# Design review: a minibinder against a putative Bacillus acetyltransferase

Target, a putative acetyltransferase from Bacillus (possibly one domain of it): MVLLETNRLLLKTIDIPLLDAASKQDHQAMKNLGYETNGEWPNPDFFEAIPYFREKIVENNGTKGFDSWIILKKDNHEIVGGTGFLGDPDTNGMIEIGFATNKSHRRKGYCVEAAQKLITWALSPRCS

Starting minibinder, 64 residues: MSPFTLKVNLNPKNPSAVLVSEYDPDIIEVELKFDPETKEVTIIEDGDFDLDKEQEKLEELKLQ

Here is the predicted structure of the unmutated complex.
Amino acid sequence: MVLLETNRLLLKTIDIPLLDAASKQDHQAMKNLGYETNGEWPNPDFFEAIPYFREKIVENNGTKGFDSWIILKKDNHEIVGGTGFLGDPDTNGMIEIGFATNKSHRRKGYCVEAAQKLITWALSPRCS
Amino acid sequence: MSPFTLKVNLNPKNPSAVLVSEYDPDIIEVELKFDPETKEVTIIEDGDFDLDKEQEKLEELKLQ
């Protein structure tokens, strides 16, 4: 699991328990895992991608960071949205990143705050 | 995944990005600033470009 912190947010790689809760749209399971939710996540486009992200975690025996991520408010762990890498960086150093902020959490700068942190992370050398 | 994606060139000397979507054929160049001291990337938003605005626009296009 990889964890990043911004001024207002936590970014965590999504693990199999959270992916399975999302695939069932089981918001109580999400709350039992420690995530506050208003029911807006997962968005439909993420829902369709869950099998891809789950298979990648199984193949890699865990999350390495070029995975899907949950975006949380730091103070209460409320889900504000999600993000995901569409594969690993290619041989030219290109990566594709999807972002979706919950409709009720928009216009607060959360998307750009998260995107900046993830791009910074993706540029960084990997450390133990 | 999402209504848009960022295609990012992870060049450590000069990272760059474009915003793409299946719901809008137009590609938007995204201005990045890279701080060589901190190694941090900043996305430049202005009055006409805002990632939340782009998501809202693309969601509206999806419904058409």
């Amino acid at each position: 699991m990889v964890l990043l912190e911004t001024n207002r947010l936590l970014l965590k790689t999504i693990d199999i328990p959270l992916l399975d809760a999302a695939s069932k749209q089981d918001h109580q399971a999400m709350k039992n895992l420690g995530y506050e939710t208003n029911g807006e996540w997962p968005n439909p486009d993420f829902f369709e991608a869950i099998p891809y992200f789950r298979e990648k975690i199984v193949e890699n025996n865990g999350t390495k960071g070029f995975d899907s991520w949950i975006i949380l408010k730091k103070d209460n762990h409320e889900i504000v949205g999600g993000t995901g890498f569409l594969g690993d960086p290619d041989t030219n150093g290109m990566i594709e990143i999807g972002f979706a902020t919950n409709k009720s959490h928009r216009r607060k700068g959360y998307c750009v705050e998260a995107a900046q942190k993830l791009i910074t992370w993706a540029l960084s050398p990997r450390c133990s | 995944m999402s209504p848009f994606t960022l295609k990012v060139n992870l060049n450590p000397k000069n990272p760059s990005a474009v915003l793409v979507s299946e719901y809008d054929p137009d590609i938007i160049e995204v201005e990045l600033k890279f701080d060589p001291e901190t190694k941090e990337v900043t996305i430049i938003e202005d009055g006409d470009f805002d990632l939340d605005k782009e998501q809202e626009k693309l969601e509206e296009l999806k419904l058409q």

The binder's first strand paired with the target strand around I95 and I97. At one end, binder M1 lay against target F53 and L86; at the other, binder L10 nestled among target P89, I95, A122 and L123. The binder's fourth strand covered the target helix from V112 to T120, and its helix met the target loop bearing R106 and R107.

All structures and effects were computed by comparing predicted interfaces, and none was measured. Each variant was made from the best design so far.

## 1. S2L/E45W

This pair was predicted to weaken binding. Binder S2 had hydrogen-bonded to the backbone of target F99, which a leucine side chain cannot do, and L2 touched only target G98. In another binder loop, W45 lost the glutamate's contact with target V112. Either loss could have contributed.

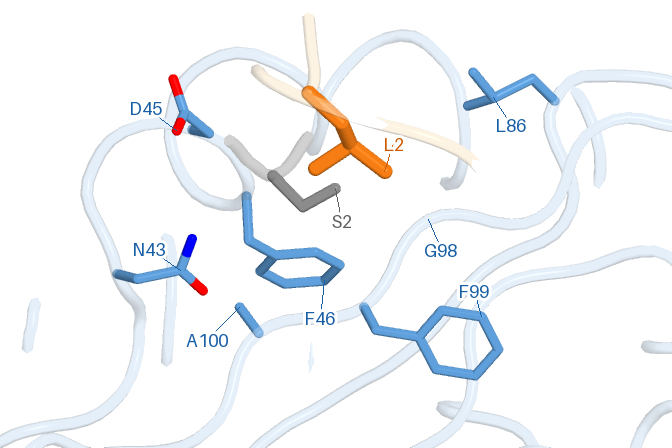
S2L near target G98 and F99, with the old side chain gray, the new one orange and target residues blue. Only one of the repeated predictions is pictured each time, with dashes for its possible hydrogen bonds; the text goes by what most predictions agree on, which may be fewer bonds.

## 2. K53E/E56V

These helix substitutions were predicted to leave binding about the same. Binder E53 formed a salt bridge with target R107, while V56 withdrew from target R106. A gain and a loss may have cancelled, and the starting design stayed.

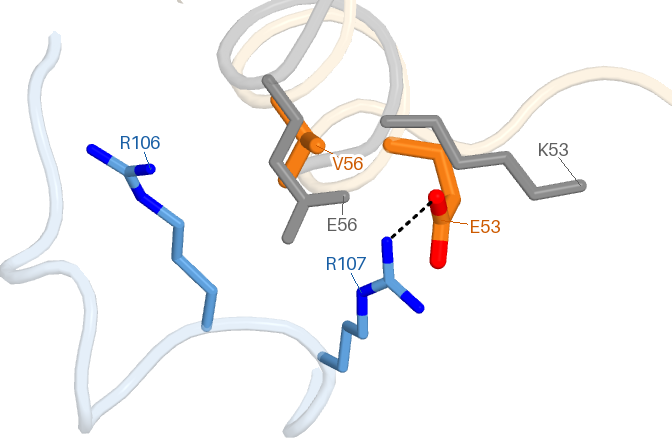
K53E and E56V beside target R106 and R107.

## 3. L6F/K7R

Changing these first-strand neighbours was expected to hurt. Binder F6 kept the backbone pairing with target I97 and the contact with F99, and binder R7 added a salt bridge to target E96. The contacts did not explain the setback.

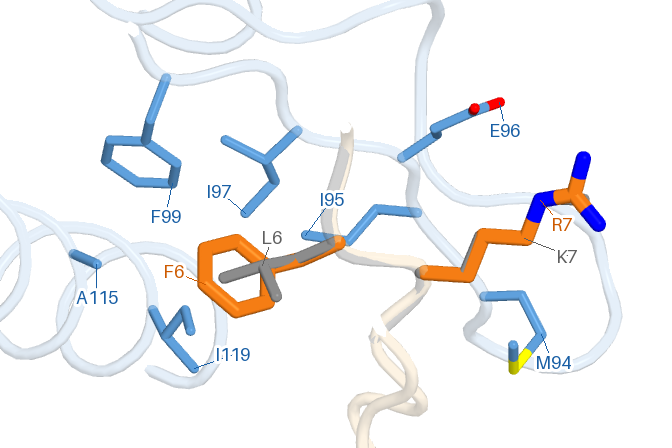
L6F and K7R with target E96, I97 and F99.

## 4. S2G/P15V

This variant was predicted to improve binding and became the best design so far. Binder G2 gave up the serine's hydrogen bond to target F99, so that bond appeared dispensable. Binder V15 lay on target L123 as the proline had, and binder P12 joined it there. Added backbone freedom at position 2 or better cover of this leucine may have helped, but the two were not separated.

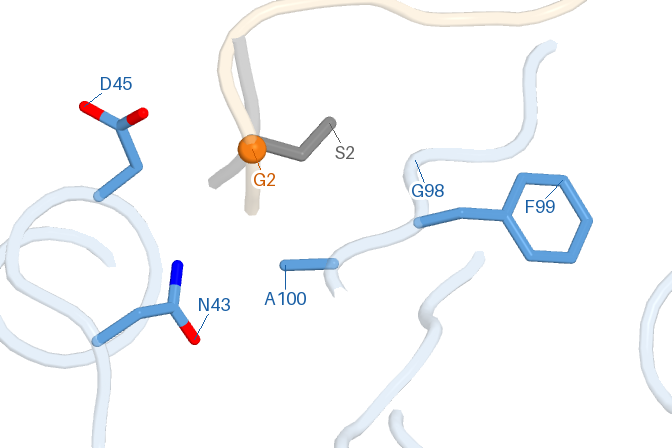
S2G among target N43, D45, F99 and A100.

## 5. V20I/L63K

Predicted binding was essentially unchanged, and neither substitution was kept. Binder V20, on the second strand, had only grazed target E96, and I20 made no lasting contact. Position 63 in the binder's helix stayed clear of the target with either residue.

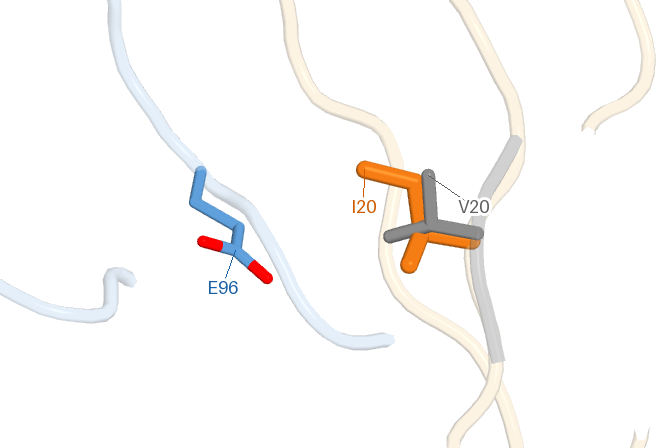
V20I and target E96.

## 6. F4V/K39G

Together these were predicted to impair binding. Binder F4 had rested against target F99; valine made a backbone hydrogen bond there but lost the packing. Binder position 39 only brushed target T120 before and after, so the missing aromatic ring seemed the likelier cause.

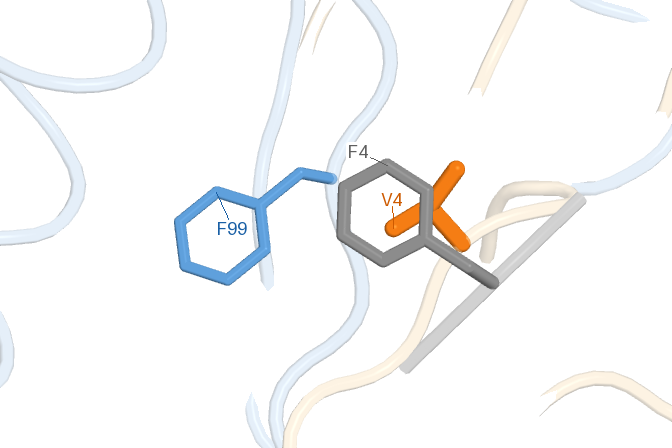
F4V next to target F99.

## 7. V20W/D52N

This variant was predicted to weaken binding. Binder W20 remained marginal to target E96, and N52, in the binder's helix, retained the contact with target R106 and the hydrogen bond to the R107 backbone. The contacts offered no clear reason, although removing a negative charge beside two arginines may have been costly.

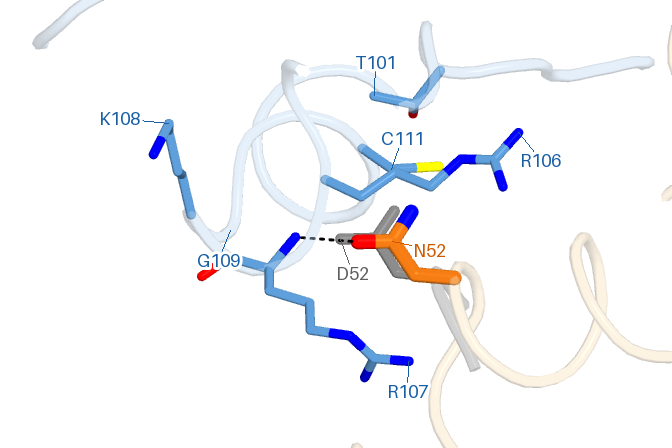
D52N by target T101, R106 and R107.

## 8. V8Y/K62I

The pair was expected to hurt badly. On the binder's first strand, Y8 kept its backbone pairing and spread from target I119 onto I95, I97 and A122, while binder T5 lost its hydrogen bond to target E96. The bulky ring may have displaced the strand. K62I also removed a salt bridge to target D45, so the blame could not be assigned.

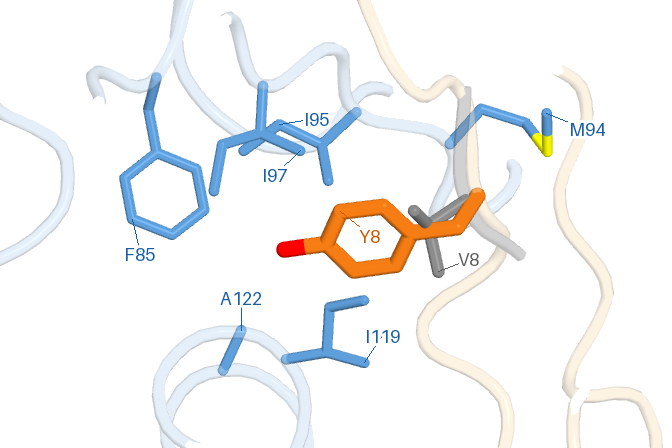
V8Y among target I95, I97, I119 and A122.

## 9. L10H/E40Q

These substitutions were predicted to make little difference and were dropped. Binder H10 hydrogen-bonded to the backbone of target G93 and still touched L123, but lost the leucine's packing against target P89, I95 and A122. Binder Q40 eased away from target T120. The polar bond may have offset some lost packing.

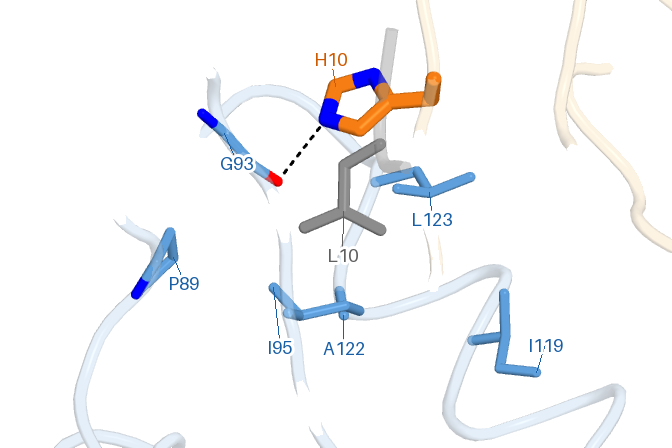
L10H with target P89, G93, I95 and L123.

## 10. E40F/E45L

No real change in binding was predicted. Binder F40 lay on target T120 and binder L45 on target V112, just as the glutamates had. Making these positions hydrophobic apparently added little.

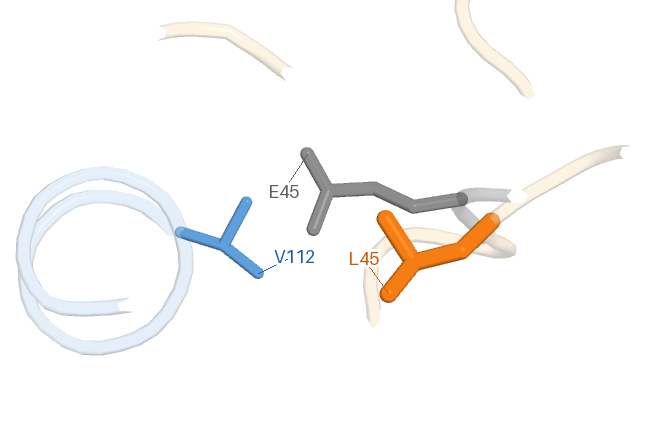
E45L beside target V112.

## 11. D24S/K39G

This variant was predicted to strengthen binding, and both substitutions joined S2G/P15V in the best design so far. Binder loop position 24 made no steady contact before or after, and G39 scarcely reached target T120, so the effect was probably indirect. Elsewhere, binder M1 gained contact with target L86, and binder F4 added a backbone hydrogen bond to target F99. Since K39G was also in variant 6, suspicion there fell further on F4V.

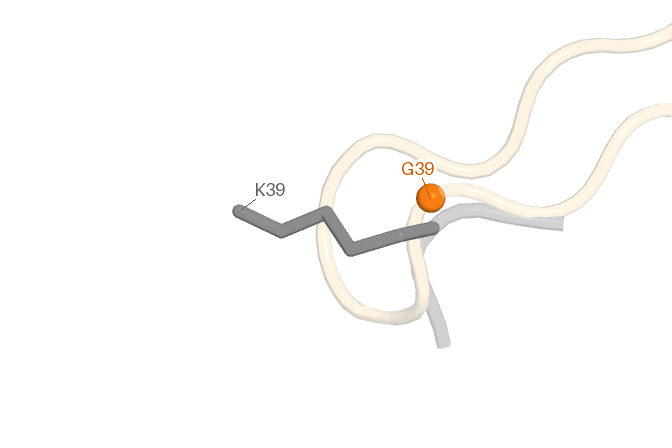
K39G, with no target residue near enough to be drawn.

## 12. M1L/E40M

Binding was predicted to stay about level, and the pair was not kept. Binder L1 preserved the backbone bonds to target N43 and D45 and the packing against target F53, G84, L86 and G98, though not F46. Binder M40 remained at the fringe of target T120. Leucine seemed an adequate stand-in at the terminus.

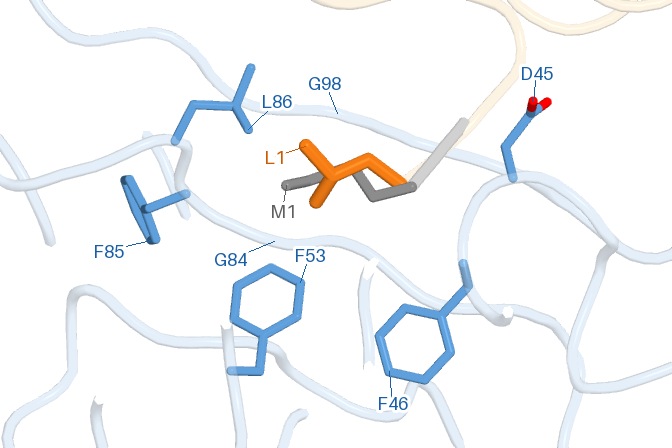
M1L among target F46, F53, G84 and L86.

## 13. L10F/I43W

These larger aromatics were predicted to impair binding severely. Binder F10 retained only target L123, losing the rest of the leucine's pocket and the backbone bond to target G93. On the fourth strand, binder W43 kept its contacts with target V112, A115 and Q116, but binder E45 left V112. Phenylalanine may have fitted poorly while lacking histidine's compensating bond, though the tryptophan could also have contributed.

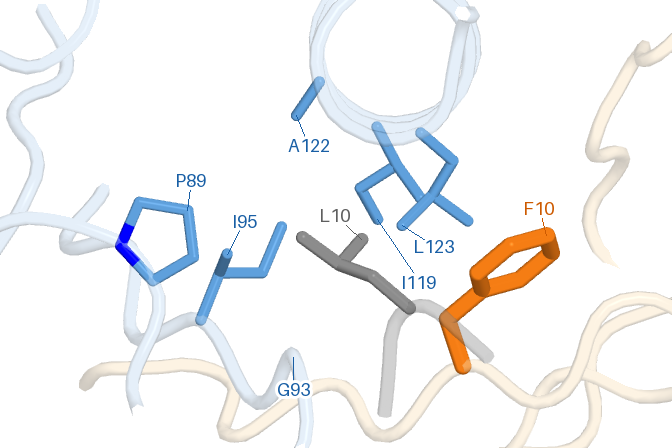
L10F with target P89, G93, A122 and L123.

## 14. P3R/L51G

This variant was predicted to weaken binding greatly. Binder L51 had covered target C111 and V112, whereas glycine hardly reached C111 and may also have destabilised the binder's helix. Binder R3 lost the proline's contact with target A100, and binder M1 lost its hold on target N43, F53 and G84. Both regions plausibly shared the cost.

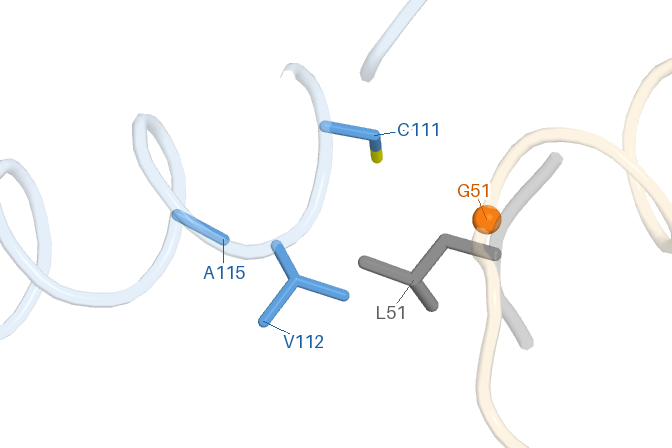
L51G near target C111, V112 and A115.

## 15. G39Q/E40L

These fourth-strand substitutions were expected neither to help nor to hurt, and were not adopted. Both positions only skimmed target T120 before and after. Glycine itself therefore did not seem essential at binder position 39.

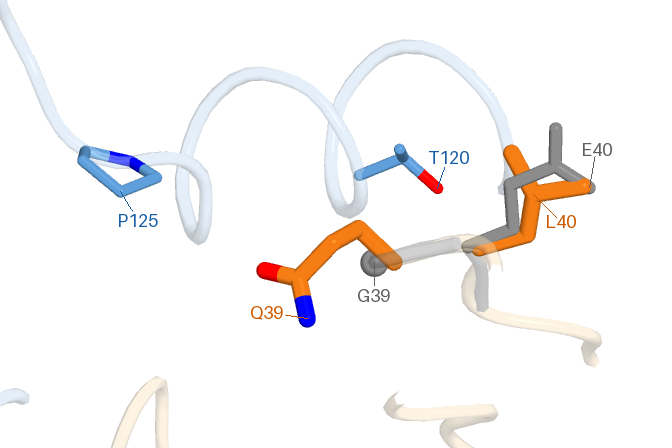
G39Q and E40L with target T120 and P125.

## 16. I43F/L51A

The combination was predicted to impair binding. Binder A51 still touched target C111 but no longer V112, while binder F43 kept the isoleucine's contacts. As with W43, binder E45 lost target V112. A shorter side chain at 51, a bulkier one at 43, or both may have spoiled the fit against the target helix.

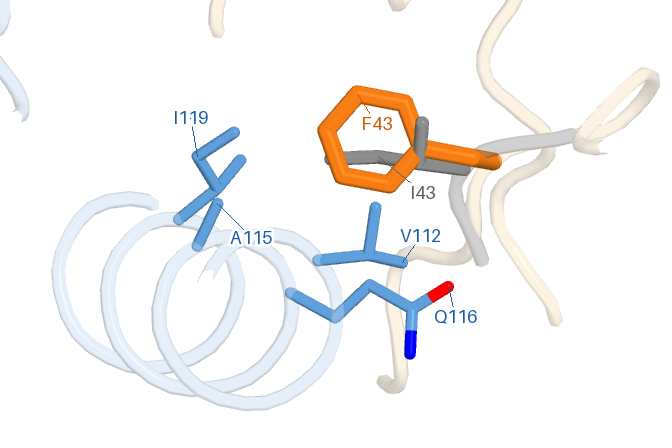
I43F against target V112, A115, Q116 and I119.

## 17. D52M/K53E

This helix pair was expected to hurt. Binder M52 touched target T101, R106, R107 and C111 but lost the hydrogen bond to the R107 backbone. Binder E53 formed no salt bridge this time. K53E had been tolerated in variant 2, and both variants that removed the charge of D52 fared worse, suggesting that the aspartate mattered.

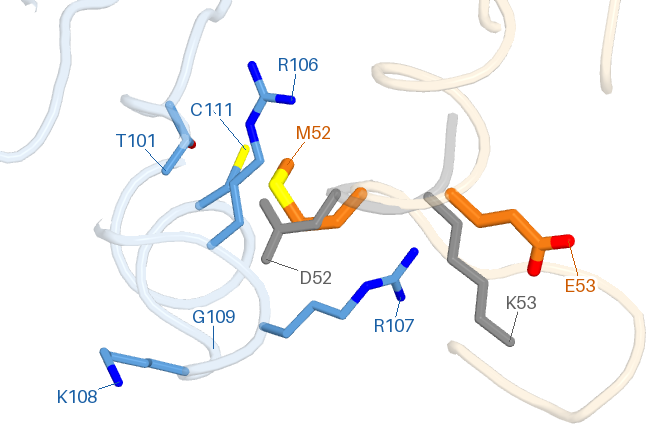
D52M and K53E by target T101, R106, R107 and C111.

## The best design and what the target wants

The overall best was variant 11, carrying S2G/P15V/D24S/K39G. It was predicted to bind far better than the start, with a confidently modelled interface.

Final sequence: MGPFTLKVNLNPKNVSAVLVSEYSPDIIEVELKFDPETGEVTIIEDGDFDLDKEQEKLEELKLQ

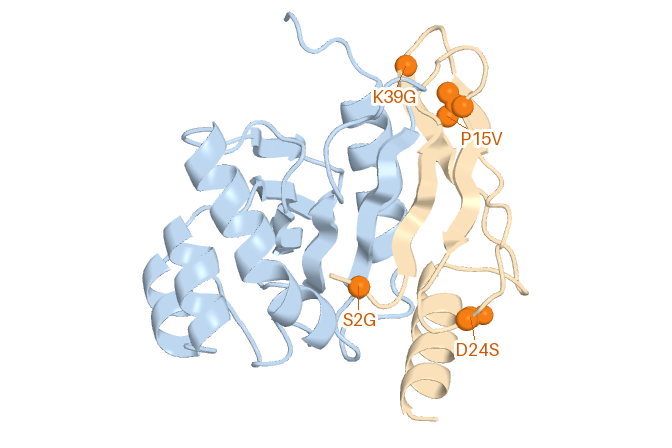
The final complex, with the target pale blue, the binder pale orange and side chains that differ from the start as orange spheres.

The predictions favored a binder strand paired with target I95, I97 and F99, supported by closely fitting hydrophobic side chains. On the binder, that meant methionine or leucine at 1, phenylalanine at 4, leucine at 6, valine at 8 and leucine at 10, where histidine was tolerated. Binder I43 and L51 supplied aliphatic cover for the target helix around V112.

Around this core, the favored design placed acidic binder residues D52, E56 and E59 by target R106 and R107, and binder K62 opposite target D45. The gains came with small residues at the margins of the interface or outside it, while binder position 40 accepted varied side chains.

Because the substitutions came in pairs, each warning is an inference. The predictions argued against aromatic bulk at binder positions 6, 8, 10 and 43, against shrinking F4 or L51, and against removing the charge of D52 or K62.